# Shaping a minibinder for Rof, side chain by side chain

An aspartate juts from a helix of Rof, a bacterial transcriptional antiterminator, placing a negative charge right beside a greasy patch of leucine and alanine. A binder for this site has to accommodate both kinds of chemistry. Here a script chose substitutions in a 92-residue minibinder, and each design was compared with the current lead, the best one so far. All structures and outcomes were predicted, not measured.

Target sequence: MVKEADGYQPIDCALHDELLARATLRRPVELSYLDEANEERTVRGRIVDVFARDRAEYLRLEGGLEVRLDKLTRLDGEKVR

Starting binder: SAREKYKEIKEIAEKSKKLRKILEKYPELFIKLLKEIRSKPEIEKEYEEIKQLQREEQLKSPEPSKISSIEFGQMILLKQFPEIAEEILKLQ

Co-folded model of the target and the binder:
Amino acid sequence: MVKEADGYQPIDCALHDELLARATLRRPVELSYLDEANEERTVRGRIVDVFARDRAEYLRLEGGLEVRLDKLTRLDGEKVR
Amino acid sequence: SAREKYKEIKEIAEKSKKLRKILEKYPELFIKLLKEIRSKPEIEKEYEEIKQLQREEQLKSPEPSKISSIEFGQMILLKQFPEIAEEILKLQ
Repeated sequence: MVKEADGYQPIDCALHDELLARATLRRPVELSYLDEANEERTVRGRIVDVFARDRAEYLRLEGGLEVRLDKLTRLDGEKVR
Repeated sequence: SAREKYKEIKEIAEKSKKLRKILEKYPELFIKLLKEIRSKPEIEKEYEEIKQLQREEQLKSPEPSKISSIEFGQMILLKQFPEIAEEILKLQ
């Protein structure tokens, strides 16, 4: 399987604002994302931070899970990709 | 210019713990102001430009920002609505 480039592709401003709004409200969200094996995972929790690290942007859930924002596939049941 | 406003907001956010505490008390204000700018194209464009500058700087930086993306977004919006900011500060 050919490895994709590791470069982060910034998500658009609208999605970024949506994540910030959910984090500000501090209510649980359901999100889906592609893991390291490109398999879709679904988790539920409150977003406690949205931040940049290592030339990428992430969210962090309660409990410590970090998801790179360009790997998100769904937010509260709606496709974001 | 959006770059000058970015620098100004960055200074205010670093110095104003009172304003940051107010924004934490009124999380729905951030959401309401985001909706409000959708009907105001020049303000929405300015908000997006300033936010894009912050995101680009954070993506280039090896150090974490002192100010969260949430706080900075709130600060941009509050600067765009100074009458609302003034009213909220009077309530304290």

In the starting model, binder helix 3 laid P27, F30 and I31 across the target's L20, A21, T24 and L25, joined by I70 from helix 5. The binder's L34, Y47 and K51 surrounded that aspartate, target D17. Farther along helix 4, binder R55 and L59 reached the region around target E57. Both chains have an arginine at position 55.

## 1. L59E

Relative to the current lead, L59E made a far poorer predicted binder. On binder helix 4, L59 had nestled among target Y8, R55, A56 and E57; with glutamate, no reliable complex emerged. Burying a carboxylate beside target E57 was probably costly, even with an arginine nearby.

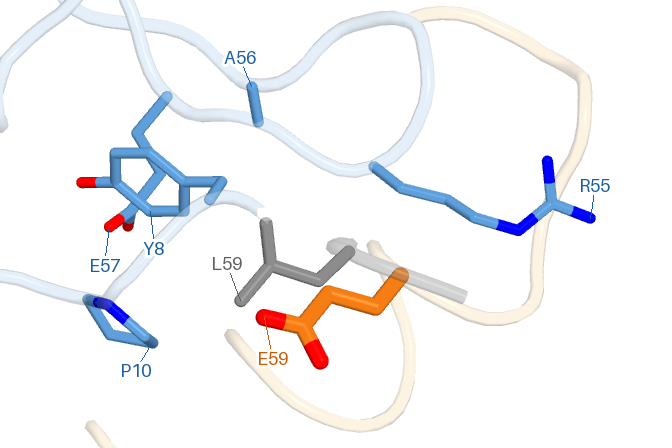
L59E overlaid on the earlier pose near target Y8, R55, A56 and E57, with the old side chain gray, the new one orange and target residues blue. Throughout, dashed lines are the polar contacts of just the one model drawn; the text goes by what most predictions agree on, which may be fewer bonds.

## 2. E48Q+R55K

With E48Q+R55K, contact with Rof was expected to weaken sharply. On helix 4, binder E48 had touched target C13, while binder R55 had hydrogen-bonded to the target's I11 backbone, leaned on H16 and paired with E57. The variant could not be placed with confidence. Lysine keeps the charge but lacks arginine's broad fan of hydrogen-bond donors, although either substitution could have been responsible.

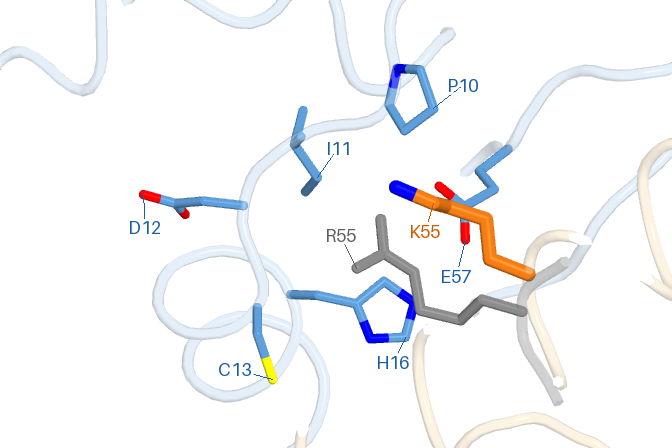
R55K overlaid on the earlier pose near target I11, H16 and E57.

## 3. Y47D+R55H

The modelled interface after Y47D+R55H was much less stable, with no dependable pose. Binder Y47 had packed against and hydrogen-bonded to target D17, which an aspartate would probably repel. Histidine, meanwhile, may have been too short to replace the binder's arginine.

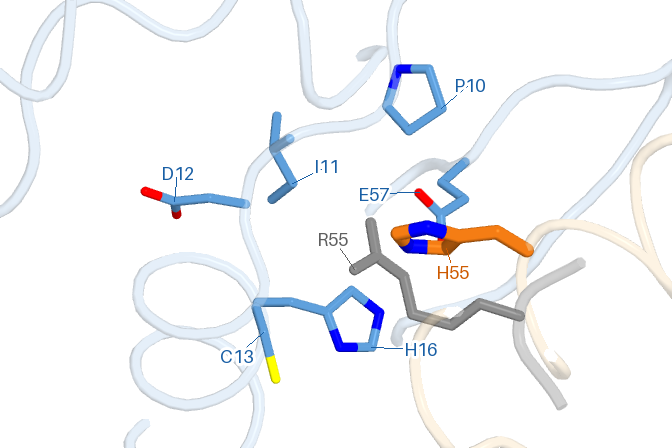
R55H overlaid on the earlier pose near target I11, H16 and E57.

## 4. E48M+I70F

Our calculations indicated that E48M+I70F disfavored complex formation. Binder M48 still touched target C13, but position 70 on helix 5 traded target L20 for T24. Giving up a snug aliphatic contact may have hurt, though the two substitutions were not tested separately.

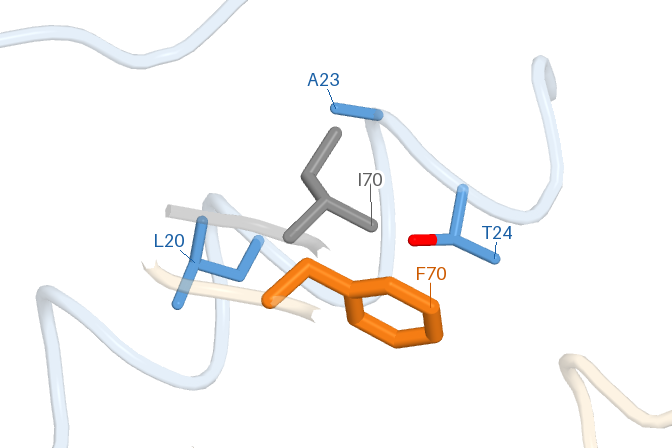
I70F with target L20, A23 and T24.

## 5. I31E

With I31E present, the binder's hold was predicted to loosen. The helix 3 isoleucine had covered target A21 and L25; glutamate kept L25 and formed a salt bridge with target R27. However, the binder shifted, its P27, F30 and L34 lost packing contacts, and its E48 came near the like-charged target D17. The new ion pair apparently could not repay those costs.

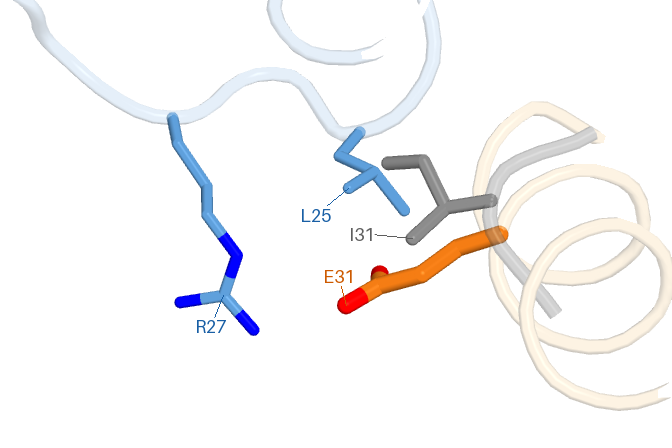
I31E near target L25 and R27, with the old binder overlaid on the new pose.

## 6. S69D

Compared with the current lead, S69D made a better predicted binder. Serine on helix 5 had only grazed target H16, L20 and V50, whereas aspartate settled against H16 and L20. Its slightly greater bulk, and perhaps a carboxylate's attraction to histidine, could explain the gain. S69D was carried forward.

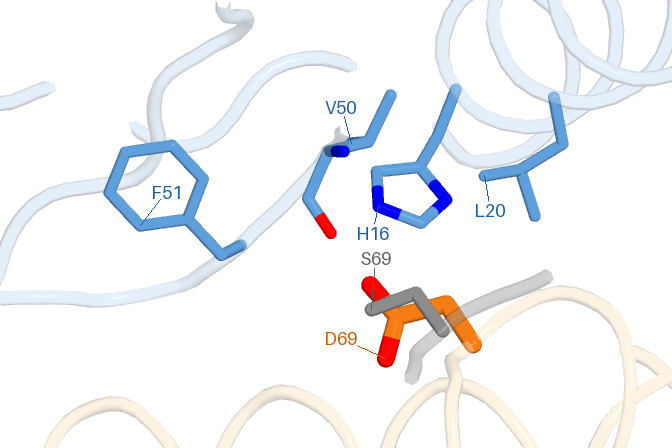
S69D with target H16, L20 and V50.

## 7. I31T+G73F

With I31T+G73F applied, contact was expected to weaken greatly. Binder I31 had rested on target A21, T24 and L25, but the smaller, more polar threonine merely brushed A21 and L25. On helix 5, F73 reached target L20 where glycine had made no lasting contact, and binder R38 paired with target D17. Lost packing at position 31 may have outweighed these additions.

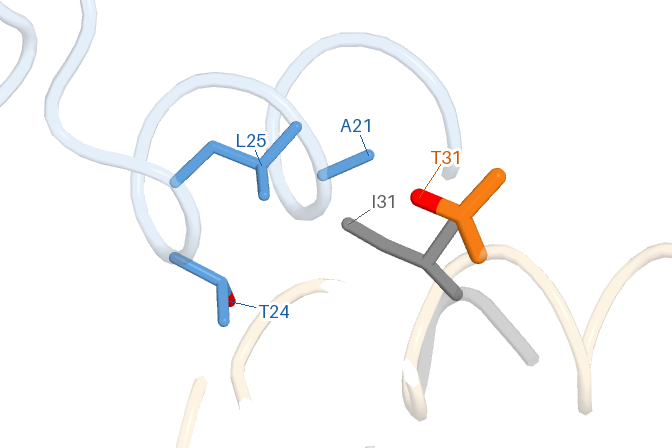
I31T with target A21, T24 and L25.

## 8. Y47M+Q58R

After Y47M+Q58R, the computed interface was less stable. Binder Q58 on helix 4 had skimmed target A52; arginine packed there and formed a salt bridge with target E57. Methionine, however, lost the tyrosine's hydrogen bond and packing with target D17. The pose also moved, costing binder I31 and L34 contacts, so the new bridge seemingly could not offset the wider disruption.

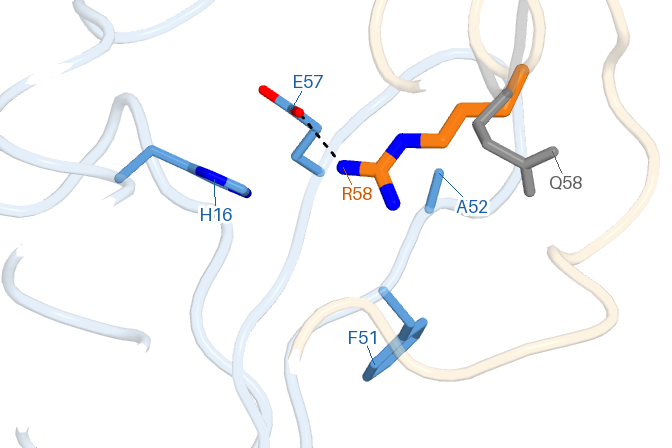
Q58R with target A52 and E57.

## 9. F30K+L59I

Calculations indicated that F30K+L59I strongly disfavored the complex. Binder F30 had lain against target D17 and L20, while lysine found no stable partner. Isoleucine at 59 kept target R55 and E57 but lost Y8 and A56, suggesting that branching matters as well as greasiness. New contacts from binder R38 to target A14 and D17 did not rescue the pair.

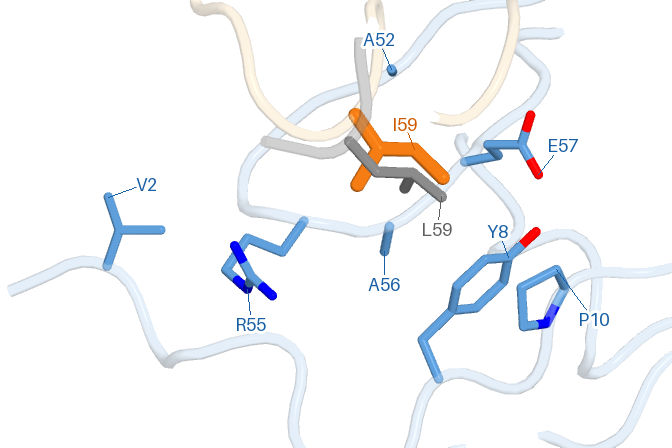
L59I with target Y8, R55, A56 and E57.

## 10. I31E+M75F

Given I31E+M75F, the binder's grip was predicted to loosen markedly. Glutamate kept target L25 but gave up A21 and T24, and neither side chain at binder position 75 engaged Rof. The pose shifted, and binder D69 and I70 left target L20. As in design 5, a charge at position 31 seemed ill suited to this largely nonpolar patch.

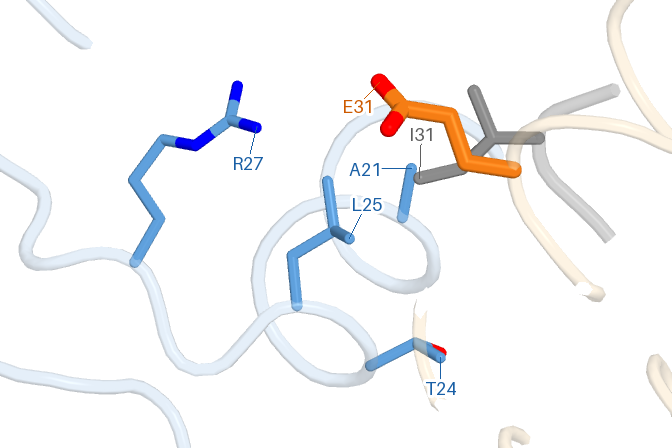
I31E with target A21, T24, L25 and R27.

## 11. G73F

Against the current lead, G73F alone gave a poorer predicted binder. Like the glycine, the ring made no consistent target contact, and binder I70 lost target L20, although binder R38 bridged to target D17. The setback was milder than in design 7, suggesting that I31T had added to the damage there.

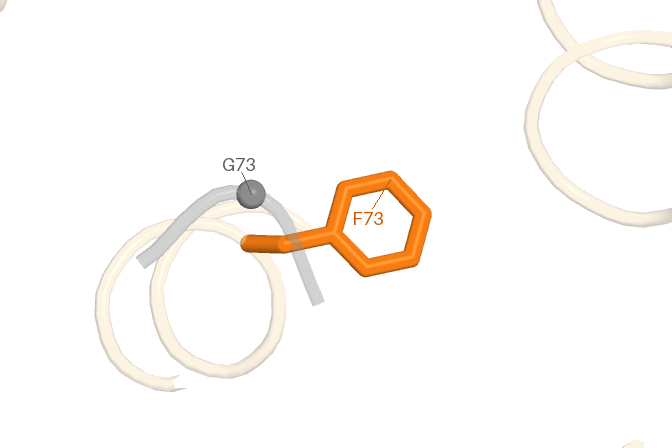
G73F, with no target residue close enough to draw.

## 12. Y47R+L59H

Y47R+L59H was expected to weaken contact severely, and no trustworthy pose was found. Arginine might seem a natural partner for target D17, but it replaced a tyrosine already bonded there. Histidine also put a polar ring where leucine had fitted against target Y8 and A56. Either change could explain the result.

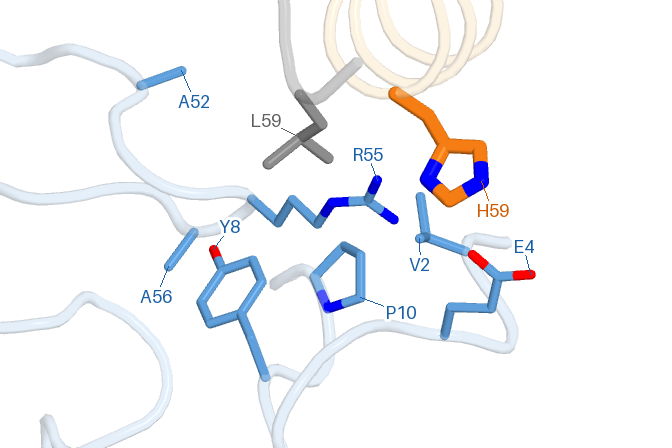
L59H overlaid on the earlier pose near target Y8, R55 and A56.

## 13. E24K

The modelled interface after E24K was about as stable as before. Neither glutamate nor lysine at this helix 2 position held on to Rof, which may be why reversing the charge mattered so little. Binder I70 picked up target T24, but the current lead stayed unchanged.

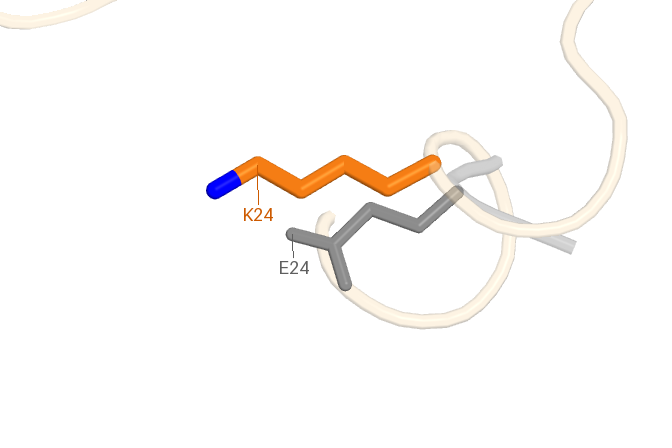
E24K, with no target residue close enough to draw.

## 14. E24K+G73F

Our calculations indicated that E24K+G73F favored complex formation. Neither position had steadily engaged Rof in the current lead. Now binder K24 made a backbone hydrogen bond with target R26, and F73 spread across target D17, L20 and A21. Binder F30 and D69 moved off target L20 to T24 and V50 respectively, while binder I70 gained target A23 and binder E48 left target C13.

Alone, E24K had been neutral and G73F harmful, so the benefit belonged to the combination. Perhaps the lysine helped seat the binder so that the ring could cover the nonpolar patch. Both were carried forward alongside S69D.

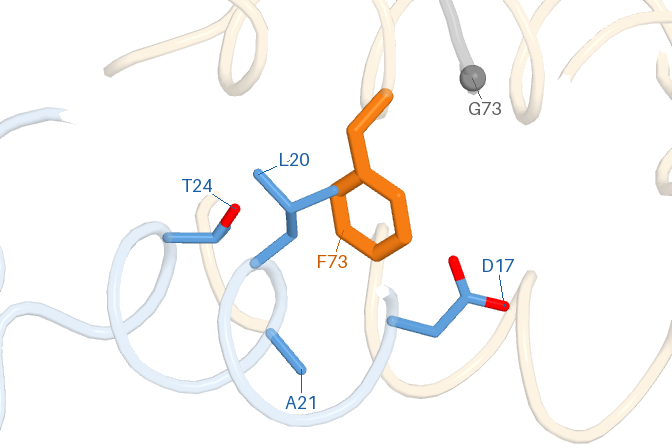
G73F with target D17, L20, A21 and T24.

## 15. R55M

With R55M in the binder, its hold was predicted to slacken greatly. Methionine touched target P10 but lost arginine's links to target I11, H16 and E57, and binder K51, L59 and F73 each shed some packing. A long side chain was apparently not enough without charge and hydrogen-bond donors.

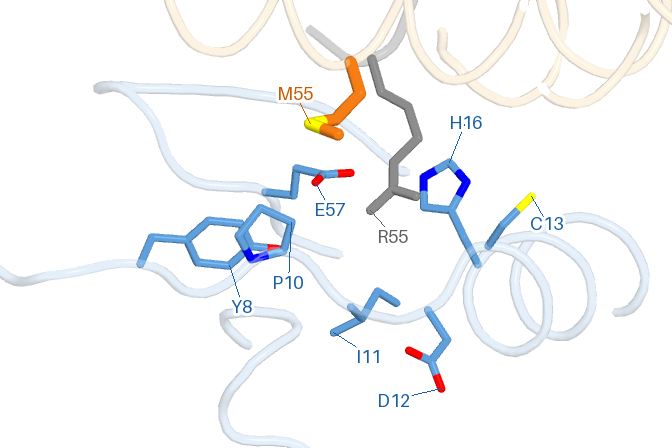
R55M with target P10, I11, H16 and E57.

## 16. L59A

Relative to the current lead, L59A produced a far poorer predicted binder, with no convincing pose. Alanine was probably too small to fill the space among target Y8, R55, A56 and E57. Because it added no charge, the result pointed to leucine's packing itself as important.

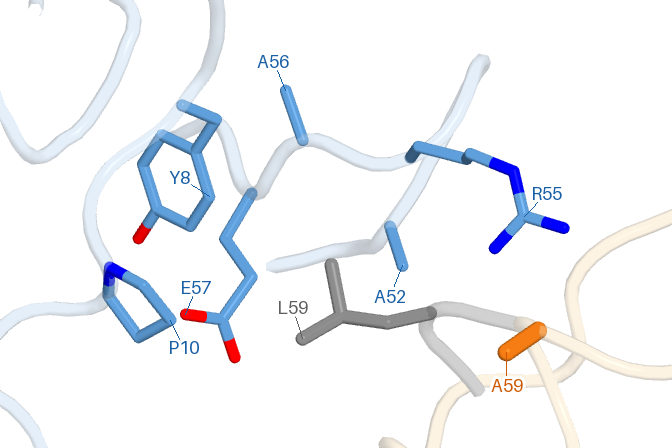
L59A overlaid on the earlier pose near target Y8, R55, A56 and E57.

## 17. Q58N+F73M

Under Q58N+F73M, contact was expected to persist roughly unchanged. Asparagine, like glutamine, only skimmed target A52. Methionine kept target L20 but not D17 or A21. Elsewhere, gains and losses seemed to balance: binder D69 gained a hydrogen bond to target H16, for example, while binder Q74 lost one to target T24. The pair was not adopted.

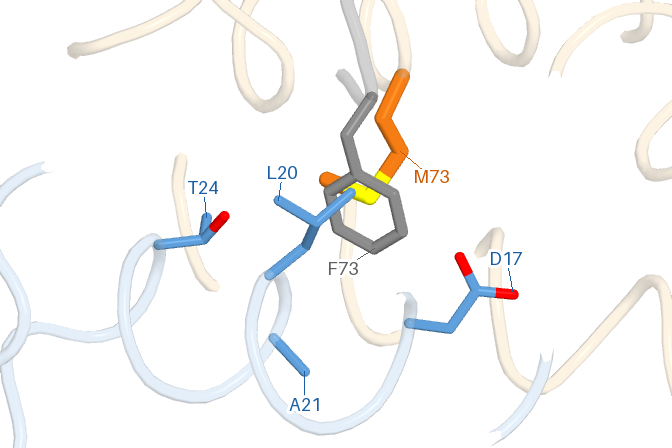
F73M with target D17, L20, A21 and T24.

## 18. R55E

The computed interface after R55E was far less stable, and the binder found no reliable placement. Glutamate could not donate the arginine's hydrogen bond to the target's I11 backbone, and it probably turned attraction to target E57 into repulsion.

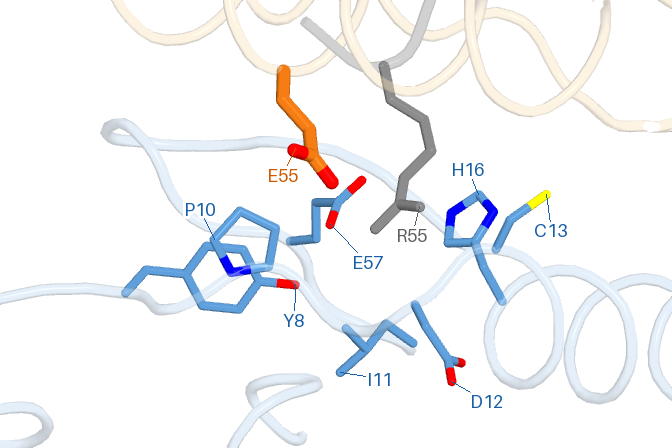
R55E overlaid on the earlier pose near target I11, H16 and E57.

## 19. R55T+L59V

Calculations indicated that R55T+L59V heavily disfavored binding, leaving no credible pose. Both helix 4 positions received shorter, beta-branched side chains. Threonine probably could not span target I11 and E57, and valine may have fallen short of target Y8 and A56, though their effects could not be separated.

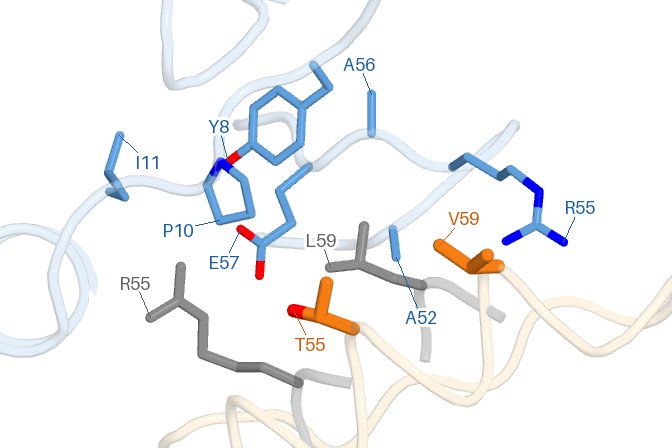
R55T+L59V overlaid on the earlier pose near target Y8, I11, A56 and E57.

## What Rof wants from a binder

Design 14 was the best overall. It carried E24K+S69D+G73F and was predicted to bind far better than the start, with a confidently modelled interface.

Final binder: SAREKYKEIKEIAEKSKKLRKILKKYPELFIKLLKEIRSKPEIEKEYEEIKQLQREEQLKSPEPSKISDIEFFQMILLKQFPEIAEEILKLQ

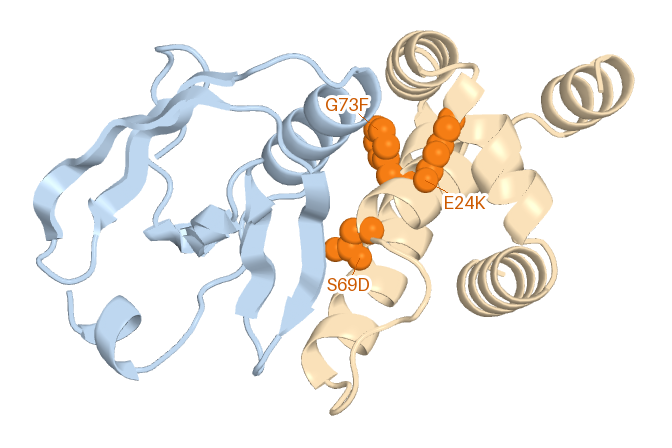
The final complex, with Rof pale blue, the binder pale orange and side chains that differ from the start as orange spheres.

The predictions most clearly favor keeping the binder's helix 4 anchors. Position 55 wants arginine to link the target's I11 backbone, H16 and E57. Position 59 wants leucine to fit among target Y8, R55, A56 and E57. Every design that altered either fared far worse.

Around target D17, the models favor hydrogen-bond donors and positive charge, supplied by binder Y47, K51 and R38, with L34 packed alongside. Of these, only Y47 was substituted, and never alone. Over the target's patch from L20 to L25, they favor nonpolar side chains at binder positions 30, 31 and 70. Aspartate is preferred to serine at binder position 69, and phenylalanine at 73 helped only together with K24; methionine there was tolerated alongside Q58N.

The predictions argue against shrinking the anchors, placing acids at binder positions 31, 55 or 59, and trading established packing for a new salt bridge.